# Editing a minibinder against a sulfurtransferase

Let's begin with the starting design, an 86-residue minibinder that laid its fourth helix across a sulfurtransferase from Pseudomonadota. All structures and binding outcomes here came from computation, and none was measured.

The target: MPGKSENDQGPAIIGDRPDNYAGDVTPEEAWRVLSTRPDAVLVDVRTRAEWSFVGVPDLSDVGKEPVLMEWQQFPTMAQNAGFAADLAAMLGTARREAPVFFLCRSGARSKAAAIAMSQSGFSNCFNIEGGFEGDLDAARHRGGRNGWKAANLPWVQS

The starting binder: PSLSEEEREEVERLIDEGGEENFKKVYEILINFVKKHKIDADLEEKLKNFYKKFKKNPKDPEMLAEAFEFFMWALMLVDSEVFPLH

In silico complex, binder last:
Amino acid sequence: MPGKSENDQGPAIIGDRPDNYAGDVTPEEAWRVLSTRPDAVLVDVRTRAEWSFVGVPDLSDVGKEPVLMEWQQFPTMAQNAGFAADLAAMLGTARREAPVFFLCRSGARSKAAAIAMSQSGFSNCFNIEGGFEGDLDAARHRGGRNGWKAANLPWVQS
Amino acid sequence: PSLSEEEREEVERLIDEGGEENFKKVYEILINFVKKHKIDADLEEKLKNFYKKFKKNPKDPEMLAEAFEFFMWALMLVDSEVFPLH
């Protein structure tokens, strides 16, 4: 029975495993692992403006807080040249094999961040498919198609 | 679609100078552009809601600081061909 014990140790990914990061996961799968693995971390790589004006994931029900670190720095939007080194220092060597889930608006910045951290020796860097807000729907709204909000996962706005 | 260079420079100047009158002009430019080009319905709603909040206390130093941050963020979403956020 392949489903009982097979791959229970790792997050379930969408599609085939890529060569350069650990893969994409649904927001629900990221939540499951964050809820069950004490060493699992969520890294929100959006801008501080997005944290302020859109909201942030609320991990308090699982005893955690998201790591907030901009991939591109508001307001210049310049690449955060120190991203990999600063995140590696924050996570520490103990988390080099821990599940780390990267989140941005809809998945592009967070995929780049997962690849960058994989190149820095972190072996379980996942991208959260659809990000926080997800893709626009036919009515030009976000939060109804995919992403953290569409999954009805906890979030707050300050 | 994106703002013209002239429009972007004017909006940036108005945000940098700040104040009630200048932020009103910024709101009017951005909301009209967002409506005309159907950029993002959520951004349109956020612009309207923020400006309503701003008008309640438009001279409050904390509100003025928040308006700078908000309108810089909104400008970046409007001009997404230069600064795509994904």
């Amino acid at each position: 029975m392949p489903g009982k014990s097979e791959n229970d140790q790792g997050p379930a990914i969408i599609g085939d495993r890529p060569d350069n990061y650990a893969g994409d996961v649904t927001p629900e799968e990221a939540w499951r692992v964050l809820s069950t693995r004490p060493d699992a971390v969520l890294v929100d790589v959006r801008t501080r403006a997005e944290w302020s004006f859109v909201g942030v994931p609320d991990l308090s029900d699982v005893g955690k807080e998201p790591v907030l670190m901009e991939w591109q720095q508001f307001p210049t939007m310049a690449q955060n040249a120190g991203f990999a080194a600063d995140l590696a220092a924050m996570l520490g060597t103990a988390r080099r094999e821990a599940p780390v889930f990267f989140l941005c608006r809809s998945g592009a910045r967070s995929k780049a961040a997962a690849i960058a951290m994989s190149q820095s020796g972190f072996s379980n860097c996942f991208n959260i498919e659809g990000g926080f807000e997800g893709d626009l729907d036919a009515a030009r709204h976000r939060g109804g198609r995919n992403g953290w909000k569409a999954a009805n996962l906890p979030w707050v706005q300050s | 679609p994106s703002l013209s260079e002239e429009e972007r420079e004017e909006v940036e100047r108005l945000i940098d100078e700040g104040g009630e009158e200048n932020f009103k002009k910024v709101y009017e430019i951005l909301i009209n552009f967002v409506k005309k080009h159907k950029i993002d319905a959520d951004l349109e709603e956020k612009l309207k809601n923020f400006y309503k909040k701003f008008k309640k206390n438009p001279k409050d130093p904390e509100m003025l600081a928040e308006a700078f941050e908000f309108f810089m963020w909104a400008l970046m979403l409007v001009d997404s061909e230069v600064f795509p956020l994904h």

From that helix, binder Trp73 and its neighbours covered a hydrophobic patch formed by target Ala49, Phe53, Val54, Phe74 and Met77. Binder residues 38 to 42 met a more polar region, target Arg105 and Arg140 to Arg142. At the tip of the binder's tail, His86 made backbone hydrogen bonds with target Ser106, Gly107 and Ala108.

We'll compare each candidate with the baseline, meaning the best design up to that point.

## 1. K38G + M76H

Binder Lys38, in a loop, hydrogen-bonded through its backbone to target Arg140, while Met76 on helix 4 rested against target Phe74 and Met77.

This candidate was a better predicted binder and became the baseline. Gly38 only grazed target Arg140, but His76 kept both of methionine's partners and added target Pro75. A flat ring may have suited that proline-containing loop, although we can't separate its effect from the glycine's.

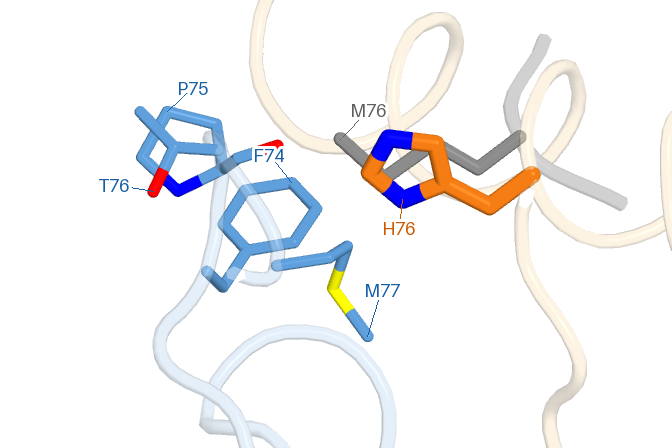
M76H beside target Phe74, Pro75 and Met77, with the old side chain gray, the new one orange and target residues blue. Each close-up shows one of several predicted models, with close polar atoms joined by dashes; only those that persist from model to model count as bonds in the text.

## 2. G38D + W73L

Next, the lightly engaged Gly38 became aspartate. Leucine replaced Trp73, whose ring lay against target Ala49, Phe53, Val54 and Phe74.

The result was expected to be a much weaker binder, and it could not be placed reliably on the target. Leucine may have been too small to cover the patch, though the new charge at position 38 could also have mattered.

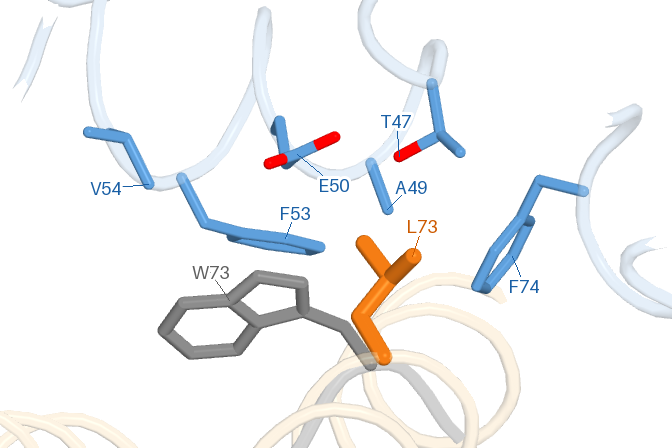
W73L laid onto the earlier design's pose, among target Ala49, Phe53, Val54 and Phe74.

## 3. A41F + F70N

Here one aromatic ring was added and another removed. Ala41 on helix 3 just brushed target His141, and Phe70 on helix 4 leaned on target Phe53.

Together, the edits gave a far poorer predicted binder, with no dependable pose. Polar asparagine was plausibly a poor partner for target Phe53, and phenylalanine may have crowded the target loop around His141.

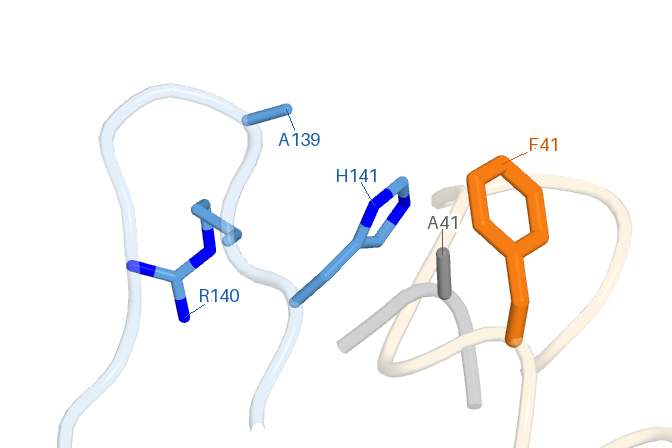
A41F near target Ala139, Arg140 and His141.

## 4. F70Y + F83R

Now consider adding a hydroxyl to Phe70, beside target Phe53, while putting arginine in place of Phe83, a tail residue lying against target Met77.

This pair was expected to make a weaker binder. Tyr70 still met target Phe53, but Arg83 found no lasting partner, and binder Lys46 lost its hydrogen bond to the Phe53 backbone. Giving up the tail's hydrophobic contact was a likely part of the cost.

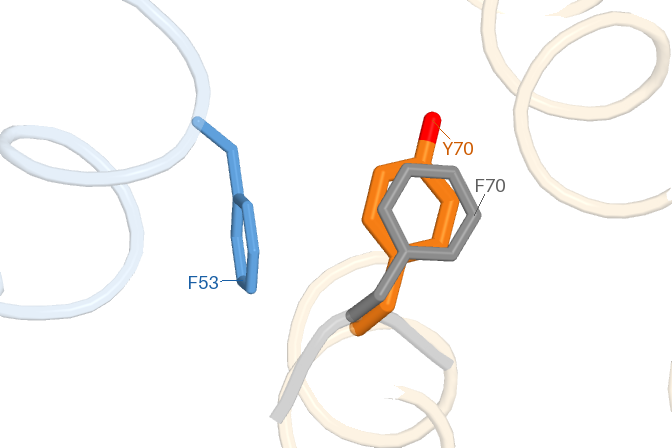
F70Y next to target Phe53.

## 5. E69I + F70S

These edits were neighbours on helix 4. Glu69 formed a salt bridge with target Arg48 and lay against target Phe53 and Phe74, while Phe70 shared the Phe53 contact.

The candidate came out a much poorer predicted binder, and its position on the target was uncertain. Isoleucine could not supply the charge, nor serine the aromatic surface, so the helix probably lost two kinds of support at once.

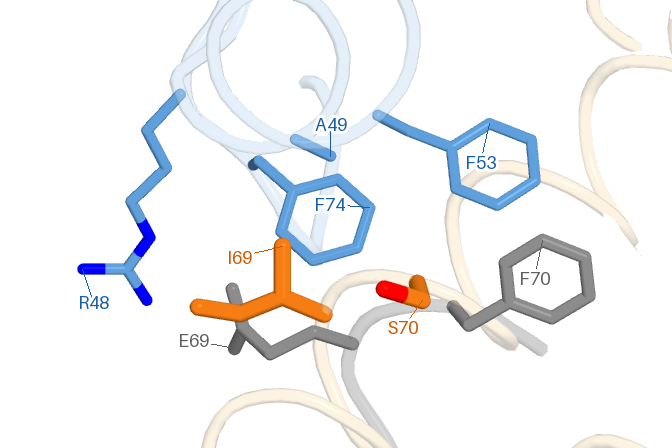
E69I + F70S with target Arg48, Phe53 and Phe74.

## 6. F68R + W73F

Staying on helix 4, arginine replaced Phe68, which touched target Pro75. Trp73, on the patch around target Phe53, became the smaller aromatic phenylalanine.

A far weaker binder was expected, and no trustworthy pose emerged. A charge beside the nonpolar proline could have been responsible, as could the smaller ring; this pairing alone couldn't tell us.

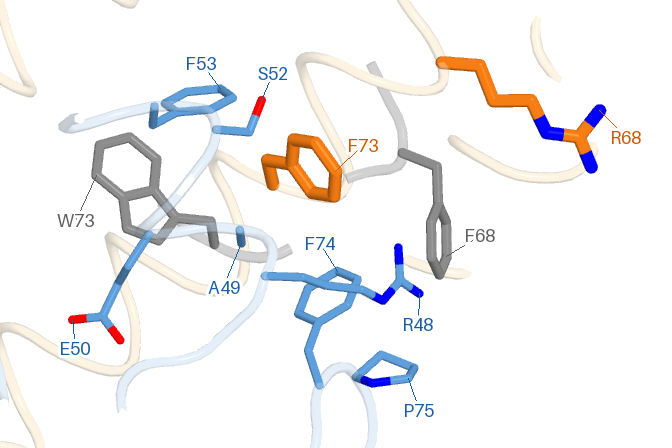
F68R + W73F with target Ala49, Phe53, Phe74 and Pro75.

## 7. D40K + E66A

Two acidic binder residues changed here. Asp40, in the loop before helix 3, paired with target Arg105, and Glu66 on helix 4 lay alongside target Phe53.

This was a far poorer predicted binder, without a credible bound arrangement. Lysine would have put positive charge near the target's arginines, so repulsion was a reasonable suspect. Alanine also offered less surface to target Phe53.

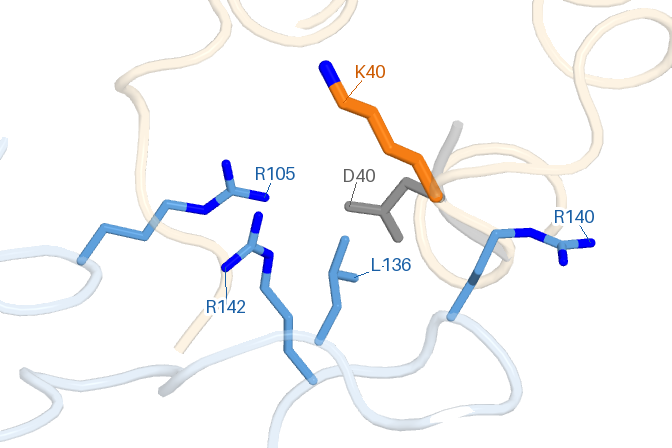
D40K laid onto the earlier design's pose, near target Arg105, Arg140 and Arg142.

## 8. L77T + P84G

Leu77 on helix 4 made only glancing contact with target Arg105, as did Pro84 in the tail with target Gln72.

With threonine and glycine there, the design was expected to be a much stronger binder, and it became the baseline. The new residues themselves still hardly touched the target, with Gly84 now also skimming target Arg109.

Look instead at the surrounding binder residues. Trp73 and Leu85 both gained packing against target Glu50, and the Phe83 backbone hydrogen-bonded to target Gln72, while His86 gave up backbone bonds to target Ser106 and Ala108. Proline restricts a backbone and glycine frees it, so the tail may have settled into a better fit. The smaller, more polar threonine may have contributed too.

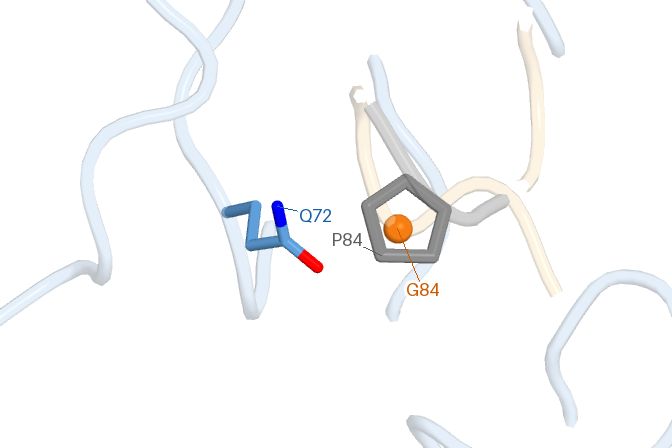
P84G beside target Gln72.

## 9. G84P + H86D

This candidate returned proline to position 84, where glycine skimmed target Gln72 and Arg109. Aspartate replaced His86, which now made backbone hydrogen bonds with target Arg105 and Ser106 and rested on target Ala108.

It was a poorer predicted binder. Asp86 formed salt bridges with target Arg105 and Arg142 and hydrogen bonds with target Ser106 and Arg109. However, binder Phe83 lost its bond to target Gln72, and Leu85 lost its hold on target Glu50 and Arg105. The new charge pairs apparently failed to repay those losses along a stiffer tail.

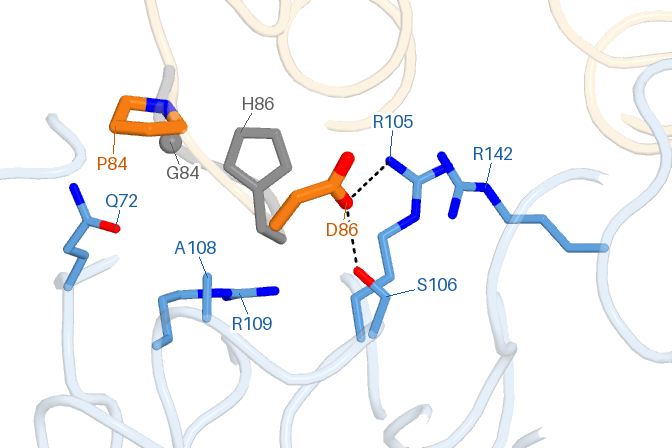
G84P + H86D with target Gln72, Arg105, Ser106, Arg109 and Arg142.

## 10. M72L + T77D

Back on helix 4, Met72 sat against target Phe74, and Thr77 lay just within reach of target Arg105.

Changing both was expected to yield a weaker binder. Asp77 gained a salt bridge to target Arg105, Leu72 added target Pro75, and binder Leu85 reached target Met77. Yet binder Phe68 and His76 both lost their contacts with Pro75, including the histidine's hydrogen bond. Perhaps the helix shifted, loosening its fit against that target loop.

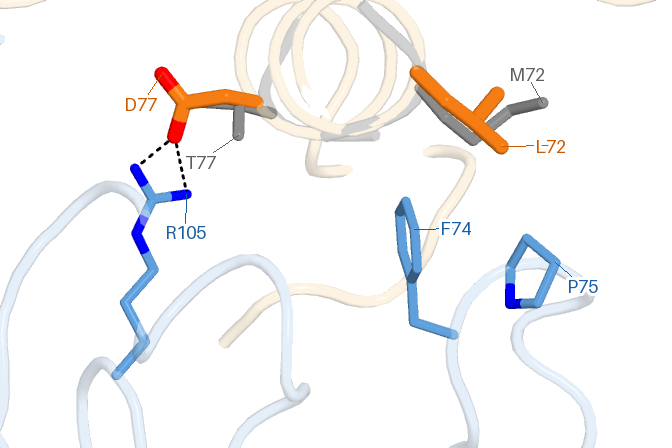
M72L + T77D with target Phe74, Pro75 and Arg105.

## 11. G84S + H86V

In the tail, serine replaced Gly84, near target Gln72 and Arg109. Valine replaced His86, the partner of target Arg105, Ser106 and Ala108.

The outcome was a poorer predicted binder. Val86 kept the Ala108 packing, but its backbone bonded to target Arg109 instead, and binder Phe83 again lost its bond to target Gln72. That bond vanished with both replacements of Gly84, suggesting it relied on glycine's freedom, although position 86 changed each time too.

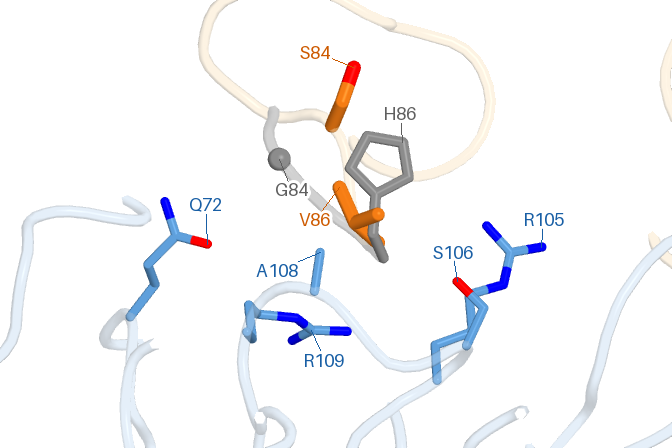
G84S + H86V with target Gln72, Arg105, Ser106, Ala108 and Arg109.

## 12. M72Y + W73F

Now take two adjacent positions on helix 4. Met72 touched target Phe74, while Trp73 covered target Ala49, Glu50, Phe53 and Val54.

This candidate was expected to be a stronger binder and took over as the baseline. Phe73 kept the same partners, Tyr72 spanned target Phe74 and Pro75, and binder Leu85 gained packing against target Arg105. Leucine at 72 had also reached Pro75, so any benefit from tyrosine may have come from doing so without displacing its neighbours.

Recall that W73F also appeared in candidate 6. Its acceptance here pointed toward F68R as the trouble there, though the baseline had since changed.

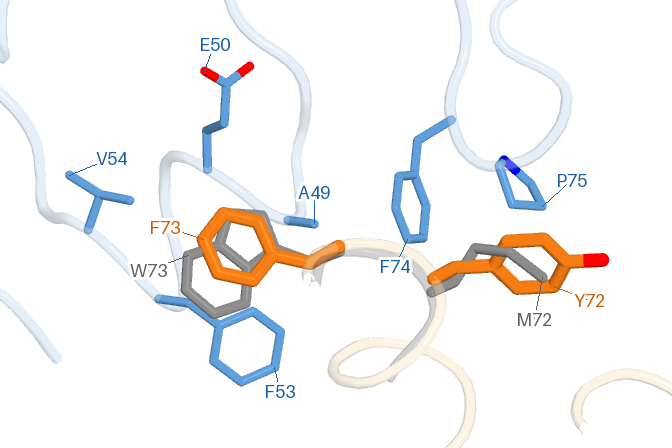
M72Y + W73F with target Ala49, Glu50, Phe53, Val54, Phe74 and Pro75.

## 13. D42S + K46T

On helix 3, Asp42 nestled against target His141 and hydrogen-bonded to it and to the backbone of target Arg142. Lys46 reached across to bond with the backbone of target Phe53.

These edits produced a poorer predicted binder. Ser42 scarcely met His141, and Thr46 had no consistent contact. Both can form hydrogen bonds, but they were probably too short to make these ones.

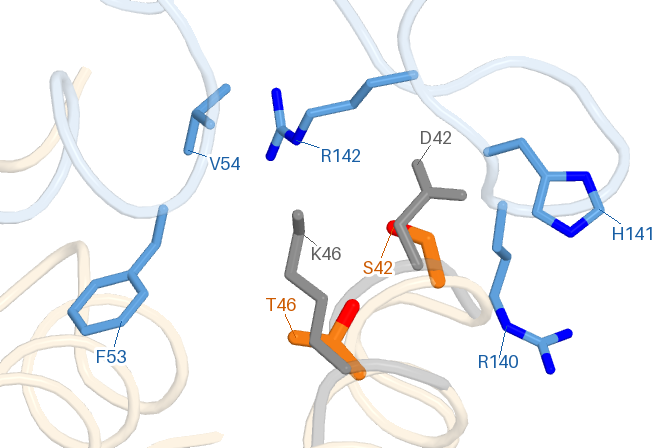
D42S + K46T with target Phe53, His141 and Arg142.

## 14. F73V + F83L

Two binder rings became aliphatic side chains here. Phe73 occupied the patch around target Phe53, and Phe83 touched target Met77 while its backbone bonded to target Gln72.

The design was expected to be a much weaker binder, and no reliable pose was found. Valine is small and less comfortable in helices, so it may have left the patch underfilled, but we can't rule out a cost from Leu83.

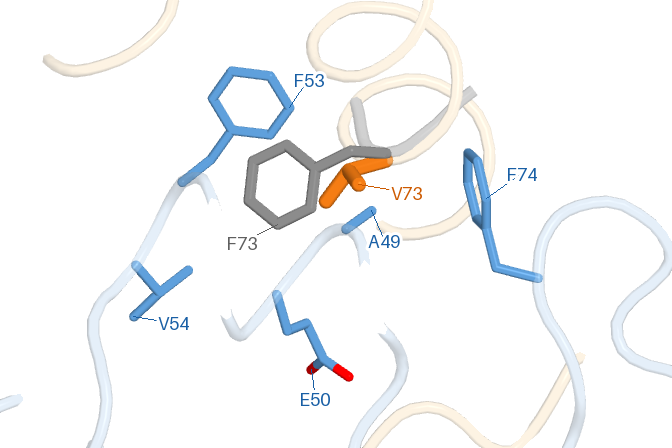
F73V among target Ala49, Glu50, Phe53 and Val54.

## 15. A41D + F73W

In this baseline, Ala41 tucked against target Arg140 and His141, sharing a backbone hydrogen bond with Arg140. It became aspartate, while Phe73, facing target Phe53 and its neighbours, reverted to tryptophan.

That made a poorer predicted binder. Trp73 touched the same residues as phenylalanine had, but Asp41 only brushed His141, and binder Asp42 lost its hydrogen bond to that histidine. The losses clustered around position 41, suggesting that a close fit mattered more there than extra negative charge.

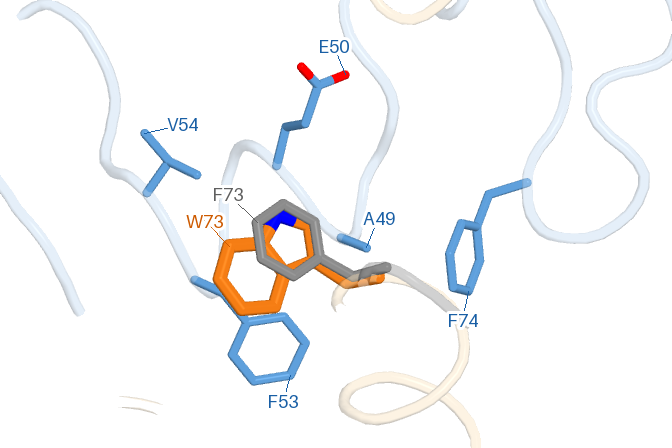
F73W among target Ala49, Glu50, Phe53 and Val54.

## 16. H76S + V82K

His76 on helix 4 lay against target Phe74, Pro75 and Met77 and hydrogen-bonded to the Pro75 backbone. Val82, in the tail, had no regular target partner.

A far weaker binder was expected from this pair. Neither new residue held a steady contact, and binder Leu85 lost its packing against target Glu50 and Arg105. Serine probably lacked the bulk to reach the target loop, and either edit could have unsettled the tail.

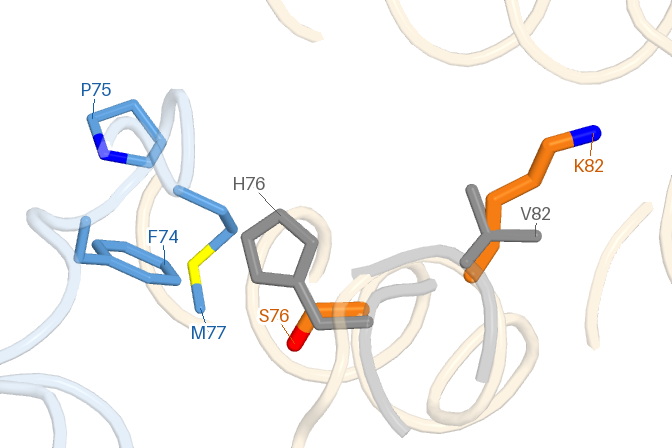
H76S + V82K with target Phe74, Pro75 and Met77.

## 17. D40Y + D42H

Here rings replaced two binder aspartates. Asp40 formed salt bridges with target Arg105 and Arg142, and Asp42 hydrogen-bonded to target His141 and the Arg142 backbone.

The candidate was a much poorer predicted binder. Both new residues fell out of stable contact, although binder Ile39 picked up packing against target Arg140. As candidates 7 and 13 had suggested, this basic region seemed to favor compact, negatively charged partners at these two positions.

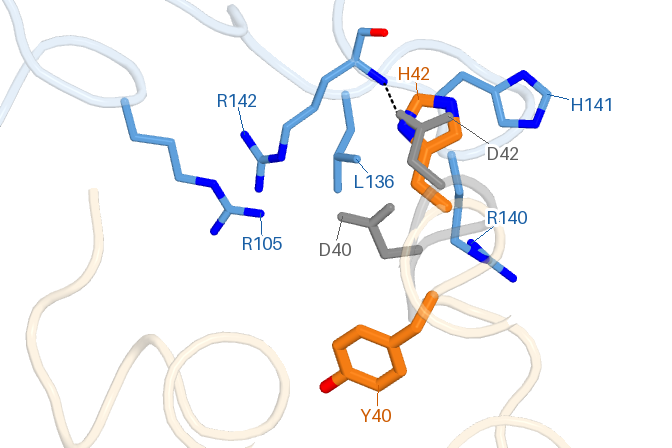
D40Y + D42H with target Arg105, Arg140, His141 and Arg142.

## 18. F73M + F83W

Methionine replaced Phe73, which covered target Ala49, Glu50, Phe53 and Val54. Tryptophan replaced Phe83, the tail's link to target Gln72 and Met77.

This combination was expected to be a far weaker binder, and its placement was too uncertain to read contacts from. Flexible methionine may have been a poor substitute for a flat ring, or tryptophan may have been too bulky for the tail.

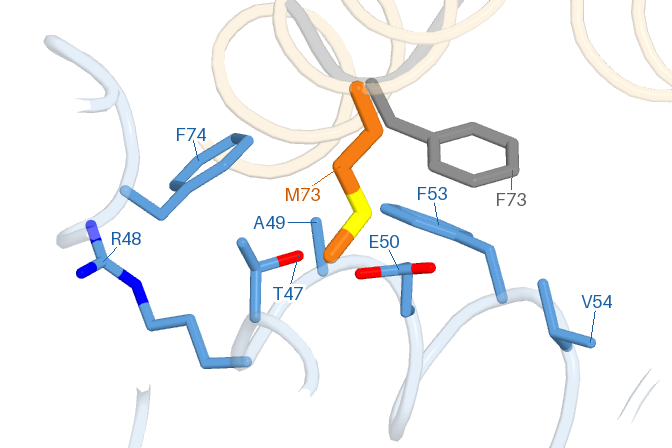
F73M laid onto the earlier design's pose, among target Ala49, Glu50, Phe53 and Val54.

## What this target wants from a binder

The best design overall was candidate 12, carrying K38G + M72Y + W73F + M76H + L77T + P84G. It was a far better predicted binder than the start, with a confidently modelled interface.

Its sequence: PSLSEEEREEVERLIDEGGEENFKKVYEILINFVKKHGIDADLEEKLKNFYKKFKKNPKDPEMLAEAFEFFYFALHTVDSEVFGLH

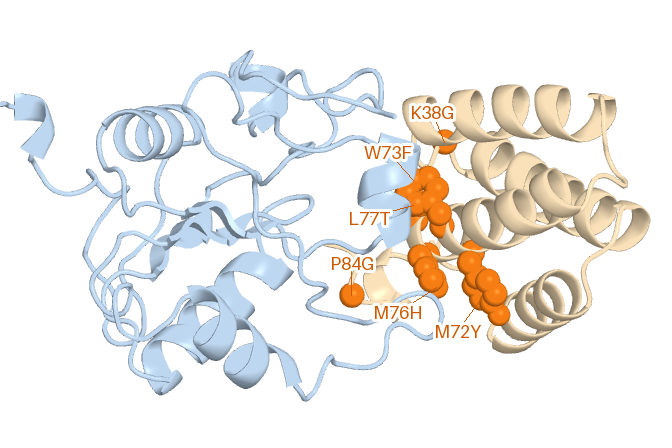
The final complex, with the target pale blue, the binder pale orange and side chains that differ from the start as orange spheres.

So what should you take away? The edits came in pairs, so each preference is an inference. On helix 4, the predictions favored an aromatic ring at binder position 73, over target Ala49, Glu50, Phe53 and Val54, supported by Phe70 and by Glu69 paired with target Arg48. They also favored the rings of binder Phe68, Tyr72 and His76 around target Pro75.

Facing target Arg105 and Arg140 to Arg142, they favored aspartates at binder positions 40 and 42 with a small alanine between them, and nearby a long Lys46 to reach the target Phe53 backbone. In the tail, they favored a flexible Gly84, with Phe83 on target Met77, Leu85 on target Glu50 and His86 bonded along the target backbone.

Finally, the predictions argued against non-aromatic residues at binder position 73, small polar ones at 70 or 76, a larger residue at 41, and removing the acids at 40 and 42. They also disfavored new salt bridges that came at the expense of existing packing and backbone hydrogen bonds.